Designing a minibinder against CheW

A glutamate set between a lysine and an isoleucine marks this site on the clostridial chemotaxis protein CheW. It lies on a strand where charged and hydrophobic side chains sit side by side. The structures and outcomes described here are all computed, and none has been measured.

The target sequence is: MAELQFVVFRLGKEEYGVNIMQVKEIVTYKEPTKVPNTPDFIEGIINLRGQIIPIVSLKKRFNISGESINDETRIIVMNLDSKQVGFIVDAASEVRTISEEDIENAPDIVAGIERKYITGIGKIGEKILILLDLDKLFSKEEKESLEAV

The starting binder, 93 residues long, is: RALEVETRDGDRFTLYYDDDDPYDKRVTRVERDGRDDDDYDASLVNLDPRKGNYFLTLYYNNEVVGPGFINVRDDDDYLYEAGDLRVRNPDFR

The two are predicted to dock like this:
């Protein structure tokens, strides 16, 4: 049985996980620079180590109301196919290891999020963690918009 | 301040950083096997000062060598191994 490691992050009141191997960097919040004529889900761009990274609000994407920007706000920069994308999250403070045997298939309805974005449900003792595949978050057209910035 | 890191291939690094910001630990110098190596850089962020949890990314010529996660609250020599990096307790030099 393989063990997988997930970066745990929060959107509103719920916790989620993404595979740590898809995560390039976690940084403190930097206000993105707006880019004209981009879809609403693109907050803007930041300059990270000389690379321009488009920034997406997951709360807007998942229609989650939540906290204002504060000291806990993070940007999780991920490698999605051949593109790097930063995701604004309310907090990202832990990494959890989950055995594949403790990951269940996603049910039809999970926290109001479309199940195609959910790779599974991880069990950590009595708690569960909603596991996301953010590669699947974007349509082909949306990925083209991310590449254009 | 300094943090010692080992890759899965057994390469050893020492990361020197400024500890002025409670979150962003600006890495100022990377040594590989005790020698400065300008081809390497790193990102080190304290995710939660109350927990002592850090996310670390090591770069070679701007390419990710691997992420790492560390917890420095433990008294042990190693806190956690996450991703492609193994992290040792911080050292002073």
């Amino acid at each position: 049985m393989a063990e997988l490691q997930f970066v745990v992050f929060r959107l509103g009141k719920e916790e989620y996980g993404v595979n740590i191997m898809q995560v390039k960097e976690i940084v403190t919040y930097k206000e993105p620079t707006k880019v004209p004529n981009t879809p609403d889900f693109i907050e803007g761009i930041i300059n990270l180590r000389g690379q321009i990274i488009p920034i997406v609000s997951l709360k807007k994407r998942f229609n989650i109301s939540g906290e204002s920007i504060n000291d806990e706000t993070r940007i999780i920069v991920m490698n999605l196919d051949s593109k790097q994308v930063g995701f604004i999250v309310d907090a990202a403070s832990e990494v959890r290891t989950i055995s594949e045997e403790d990951i269940e298939n996603a049910p039809d309805i999970v926290a109001g999020i479309e199940r195609k974005y959910i790779t599974g449900i991880g069990k950590i003792g009595e708690k569960i963690l909603i596991l996301l595949d953010l590669d699947k978050l974007f349509s082909k057209e949306e990925k083209e918009s991310l590449e254009a910035v | 301040r300094a943090l010692e890191v080992e890759t899965r291939d057994g390469d050893r690094f020492t990361l020197y950083y400024d500890d002025d910001d409670p979150y962003d630990k600006r890495v100022t110098r990377v040594e590989r096997d005790g020698r400065d190596d300008d081809d390497y850089d790193a990102s080190l962020v304290n995710l939660d000062p109350r927990k002592g949890n850090y996310f670390l990314t090591l770069y070679y010529n701007n390419e990710v060598v691997g992420p790492g996660f560390i917890n420095v609250r433990d008294d042990d020599d190693y806190l956690y191994e996450a991703g492609d990096l193994r992290v040792r307790n911080p050292d002073f030099r």

Each round mutates the running best, which at first is the starting design. Mutations always refer to the binder.

1. Problem: What does Y23F+A42V+N46Q+E81G do to predicted binding? Solution: It is essentially unchanged, and the starting design stays. In a binder loop, Y23 lies against target T28, D71 and R74, whereas F23 finds no stable partner, and the neighboring D24 also lets go of target T28. On binder strand 4, V42 loses the backbone hydrogen bond that A42 makes to target R49, while Q46 gains one to target R74. G81, in another loop, gives up a backbone bond to target Q5. Meanwhile, binder V45 settles against target I26 and binder F55 against target V95, so the gains and losses may roughly cancel.

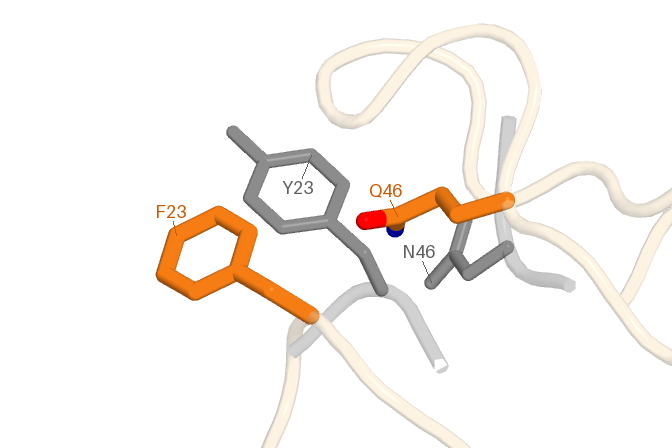
Y23F and N46Q with the old binder laid onto the new pose, old side chains in gray and new in orange; target residues, blue in the close-ups, are too distant to be drawn here. Dashes in these pictures mark polar contacts in a single prediction; the discussion ignores those that don't recur across predictions.

2. Problem: How does the design respond to N53Q+D84G? Solution: The modelled interface deteriorates, and the pair is dropped. N53, on binder strand 5, hydrogen-bonds to the backbone of target S93, which the longer glutamine only grazes. Loop position 84 hardly reaches target M21 before or after. Binder V45 and F55 gain the same packing as in round 1, but strand 4 loses the D41 salt bridge and the A42 backbone bond to target R49, along with the contact of S43 with target E25. That loosening may explain the result, although it cannot be assigned to either mutation.

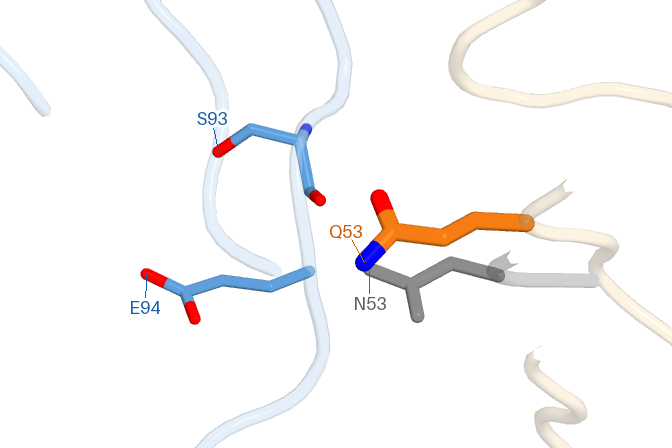
N53Q beside target S93 and E94.

3. Problem: What follows from N53L+Y59F+P67K+F92L? Solution: Predicted binding is improved, and this becomes the running best. On strand 5, F59 cannot make the tyrosine's hydrogen bond to target E25, but its ring lies against target K24, E25 and R49, whose side chains all have nonpolar stems. On strand 6, a proline resting on target I20 gives way to a lysine that hydrogen-bonds to the backbone of target I20 and V23. L53 gives up the bond to target S93, and loop position 92 stays clear of the target.

Elsewhere, binder V45 gains packing against target I26 and V27, and binder N46 a backbone bond to target R74. The losses include the salt bridge from binder K51 to target E94 and the bond from binder A42 to target R49. This round alone cannot show which mutation earns the gain.

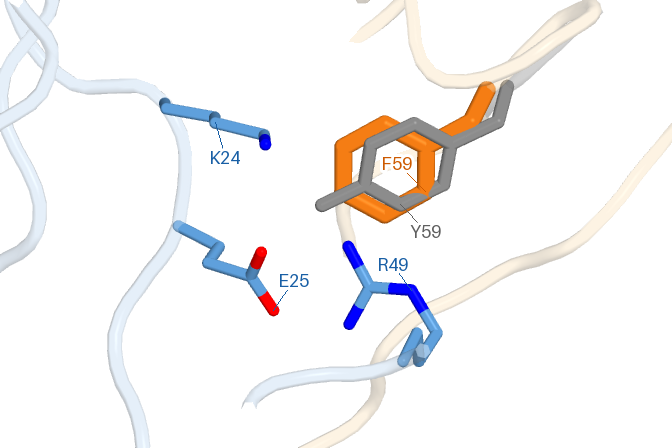
Y59F among target K24, E25 and R49.

4. Problem: How does V64E+K67W, both on strand 6, compare with the running best? Solution: Predicted binding stays about level, so neither mutation is kept. E64 preserves the valine's packing against target K24 and adds a salt bridge to it, plus a hydrogen bond to target N79. W67 trades the lysine's backbone bonds for contact with target Q5, I20 and V95. Binder N62 gains a backbone bond to target K24, while binder A82 and G83 lose hold of target V95 and Q5. The new contacts may simply repay the lost ones.

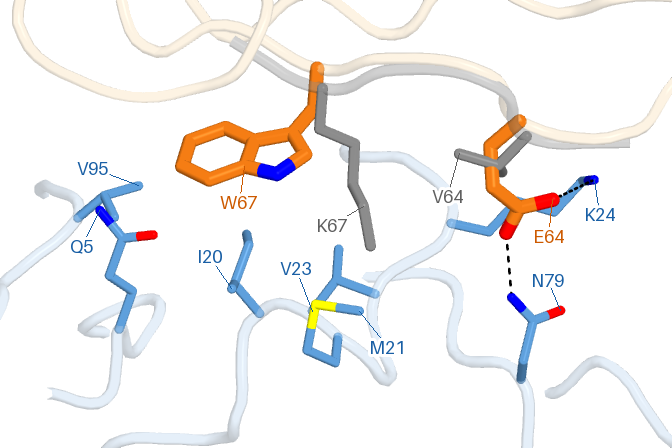
K67W and V64E with target Q5, I20, K24, N79 and V95.

5. Problem: What is the effect of F55Y, on strand 5? Solution: Predicted binding is reduced, and F55 stays. The phenylalanine sits in a hydrophobic patch formed by target I20, V23, I26 and V95. Tyrosine keeps I26 and V95 and touches target E25, but loses I20 and V23, and binder V45 slips off target V27. A hydroxyl is costly to bury without a hydrogen-bond partner, which probably shifts the ring within the patch.

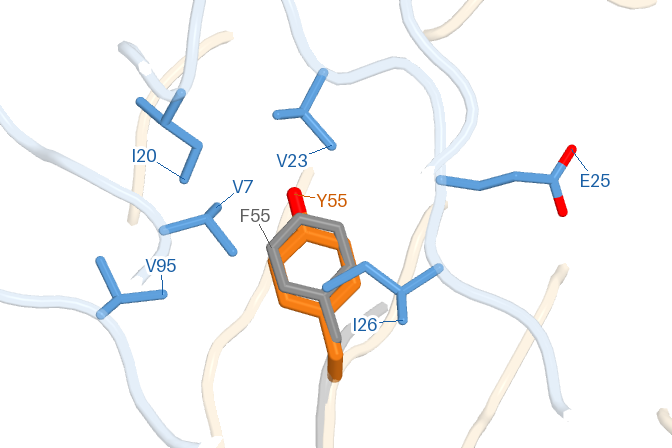
F55Y among target V7, I20, V23, E25, I26 and V95.

6. Problem: How does A2R+T57S fare? Solution: The modelled interface improves, and both mutations join the running best. Position 2, on strand 1, has no lasting contact with the target as either residue. On strand 5, S57 keeps the threonine's hydrogen bond to the backbone of target K24 and now also touches target E25. Removing a methyl group may allow a closer fit, but an indirect contribution from R2 cannot be excluded.

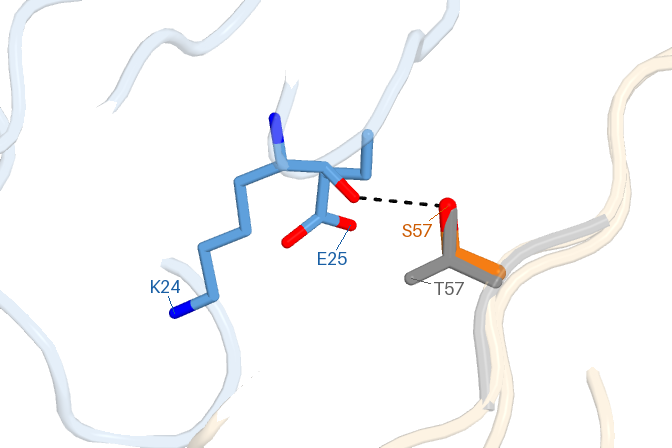
T57S beside target K24 and E25.

7. Problem: What happens with F55L+F59N+F69N+G83F? Solution: Predicted binding is sharply reduced, and the set is rejected. The variant cannot be placed reliably on the target, so only the old contacts can be read. F55 fills the hydrophobic patch, F59 covers target K24, E25 and R49, and F69, on strand 6, lies against target E94 and V95. In a loop, G83 makes a backbone bond to target Q5. Removing these rings while putting a bulky one in place of a glycine plausibly spoils the fit, though the blame cannot be divided.

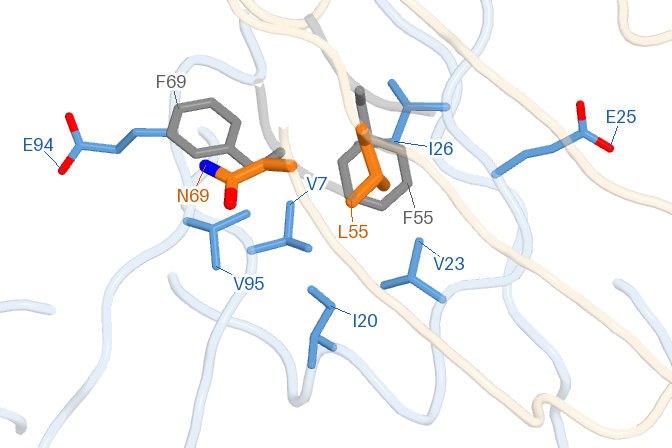
F55L and F69N with target I20, V23, I26, E94 and V95.

8. Problem: What does F59Y, a return to the starting residue, do on its own? Solution: The modelled interface deteriorates greatly, so F59 is retained. Tyrosine still lies against target K24, E25 and R49 and regains its hydrogen bond to E25. However, binder S43 loses contact with target E25, binder F55 moves toward E25 and off target V95, and binder Y23 loses a hydrogen bond to target D71. Satisfying the hydroxyl seems to disturb the surrounding fit. This suggests that Y59F contributes to the gain in round 3, and shows that an extra hydrogen bond need not help.

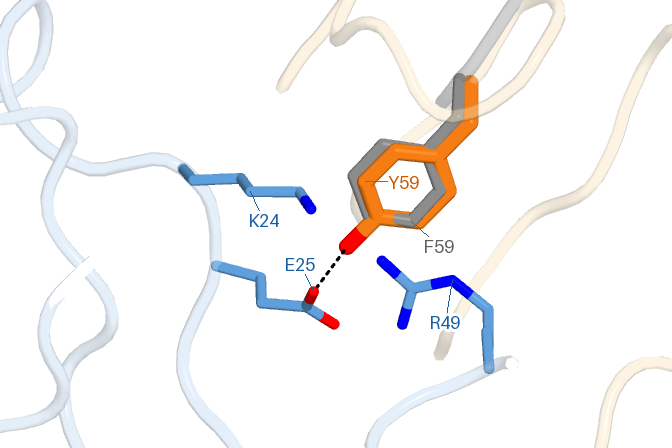
F59Y among target K24, E25 and R49.

9. Problem: What comes of K67F? Solution: Predicted binding falls steeply, and the lysine is kept. F67 rests on target I20, but its ring cannot replace the hydrogen bonds to the backbone of target I20 and V23. Binder F55 also loses target V23, binder S57 loses target E25, and binder Y23 loses target D71. Tryptophan lacks those bonds too, yet is tolerated in round 4, perhaps because it reaches target Q5 and V95 or because E64 compensates. The likely lesson is that these bonds are costly to lose when little replaces them.

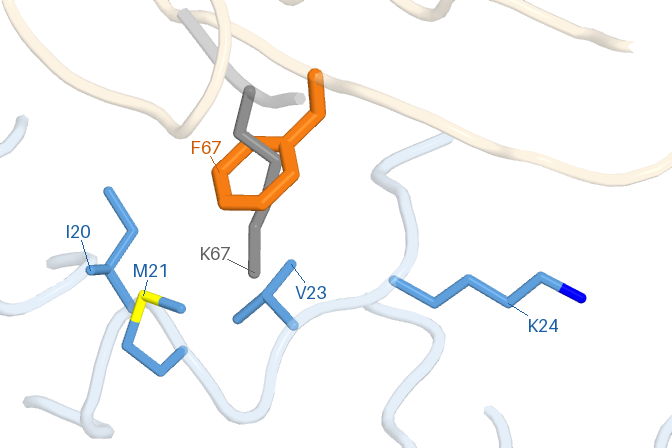
K67F near target I20, M21, V23 and K24.

10. Problem: What does the loop mutation Y78W do? Solution: The modelled interface improves, making this the running best. Neither tyrosine nor tryptophan holds a contact with the target here, so the contacts do not explain the gain. The larger ring might steady the binder's own structure, but that is conjecture.

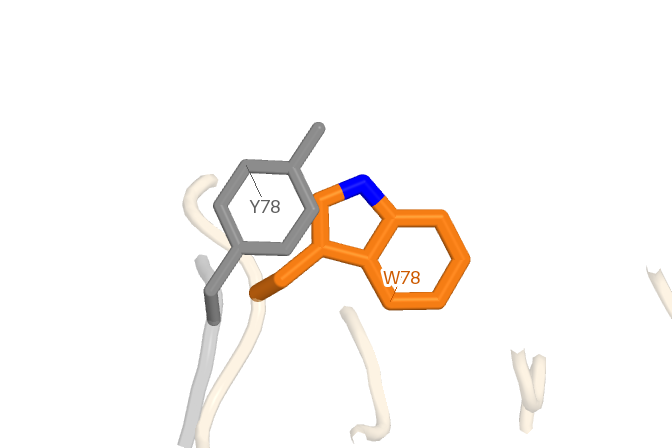
Y78W, with no target residue near enough to be drawn.

11. Problem: How does F55Y behave in the present running best? Solution: Predicted binding is greatly reduced, and the mutation is discarded. In this design F55 reaches target V7 as well as I20, V23, I26 and V95. Tyrosine loses V7 and V23 and gains no hydrogen bond. Target V23 is lost in round 5 too, which supports the inference that this patch suits a wholly nonpolar ring.

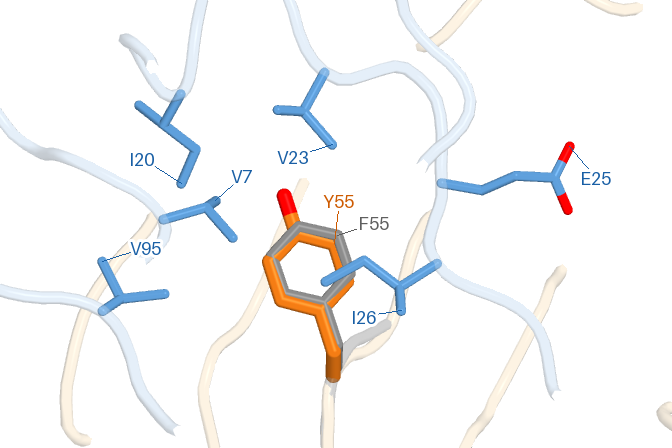
F55Y with target V7, I20, V23, I26 and V95.

12. Problem: What is the result of N46W+L47F+F59Y+A82I? Solution: The modelled interface deteriorates markedly, and the running best stands. W46 keeps the backbone bond to target R74 and adds packing against target D71, E72 and R74. In the adjoining loop, F47 extends the leucine's contact with target I26 to A92, S93 and E94, while I82 touches target V95 just as alanine does. Y59 again bonds to target E25, but loses target K24. Binder S43 loses its hydrogen bond and packing with target E25, and binder Y23 leaves target D71. Since F59Y alone is damaging in round 8, it may account for much of this, leaving the value of the bulkier residues uncertain.

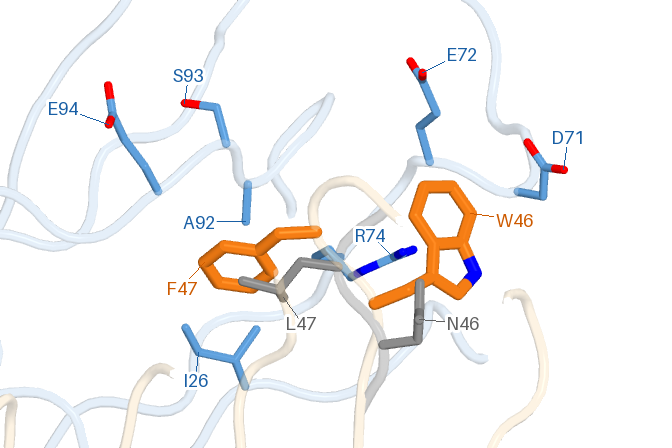
L47F and N46W with target I26, D71, E72, R74, A92, S93 and E94.

13. Problem: How does V45Q, on strand 4, affect the design? Solution: Predicted binding is much reduced, so V45 remains. Valine lies against target I26 and V27, while glutamine holds only V27. Binder N46 loses its backbone bond to target R74 and binder S57 its contact with target E25, with only a new contact between binder L47 and target S93 in return. A short, branched, nonpolar side chain probably seats this strand better than a long polar one.

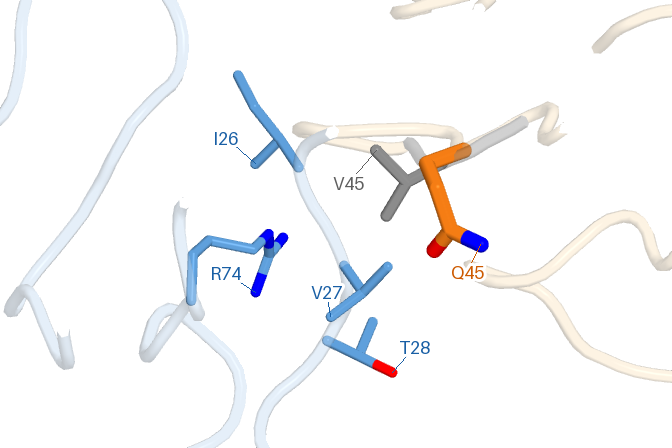
V45Q beside target I26, V27, T28 and R74.

14. Problem: What happens with V45H+F55K+V64D+K67V? Solution: Predicted binding drops severely, and none of the mutations is carried forward. No dependable pose emerges, so the new contacts are unknown. Polar or charged residues replace V45 on target I26 and V27, F55 in the hydrophobic patch, and V64 on target K24. Valine at 67 has no side-chain donor for the backbone of target I20 and V23. A lysine in the hydrophobic patch is a likely liability, but rounds 9 and 13 show that positions 67 and 45 are sensitive too.

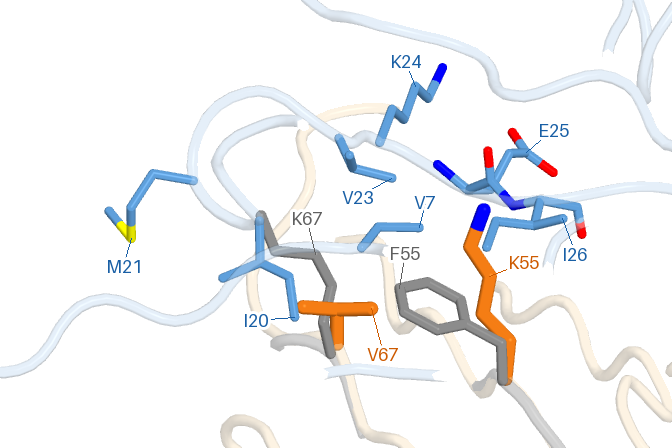
F55K and K67V, with the variant laid onto the earlier design's pose, near target V7, I20, V23 and I26.

15. Problem: What does L47K+S57D+F59H+A82V produce? Solution: The modelled interface deteriorates badly, and the running best is unchanged. The binder adopts a different pose in which K47, D57 and H59 have no stable partners. Gone are the leucine's contact with target I26, the serine's bond to the backbone of target K24, and the ring's cover of target K24, E25 and R49. V82 lies against target I26, A92 and E94, whereas A82 touches target V95. An aspartate beside target E25 could be repelled and a lysine suits I26 poorly, but neither effect is isolated.

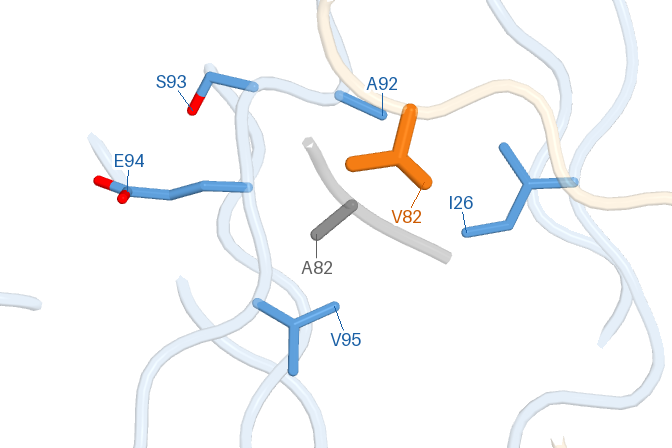
A82V, with the old binder laid onto the new pose, near target I26, A92, S93, E94 and V95.

The best design overall comes from round 10 and carries A2R+N53L+T57S+Y59F+P67K+Y78W+F92L. Its predicted binding is greatly improved over the start, and its interface is modelled with confidence.

Its sequence is: RRLEVETRDGDRFTLYYDDDDPYDKRVTRVERDGRDDDDYDASLVNLDPRKGLYFLSLFYNNEVVGKGFINVRDDDDWLYEAGDLRVRNPDLR

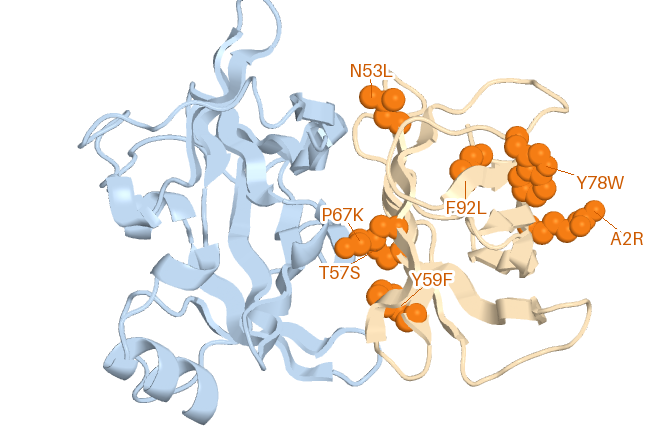
The whole final complex, with the target in pale blue, the binder in pale orange and the side chains that differ from the start as orange spheres.

The predictions favor a binder that covers the target's stretch from I20 to V27 with close nonpolar packing and hydrogen bonds to its backbone. Single mutations give the firmest support to four binder positions: phenylalanine at 55 for the patch of target V7, I20, V23, I26 and V95; phenylalanine at 59 across target K24, E25 and R49; valine at 45 against target I26 and V27; and lysine at 67 for the backbone of target I20 and V23. Tryptophan is favored at 78, although it has no steady contact with the target.

Less directly tested are a small hydroxyl-bearing residue at binder position 57 for the backbone of target K24, and the nonpolar L47 and F69 against target I26 and V95. Around them, binder S43 hydrogen-bonds to target E25, and binder D41 and R50 form salt bridges with target R49 and E72. The predictions argue against tyrosine at 55 or 59, glutamine at 45, phenylalanine at 67, and replacing several nonpolar contact residues with polar ones at once. In these models, an added hydrogen bond or a larger side chain is no assurance of a gain, especially when neighboring contacts are lost.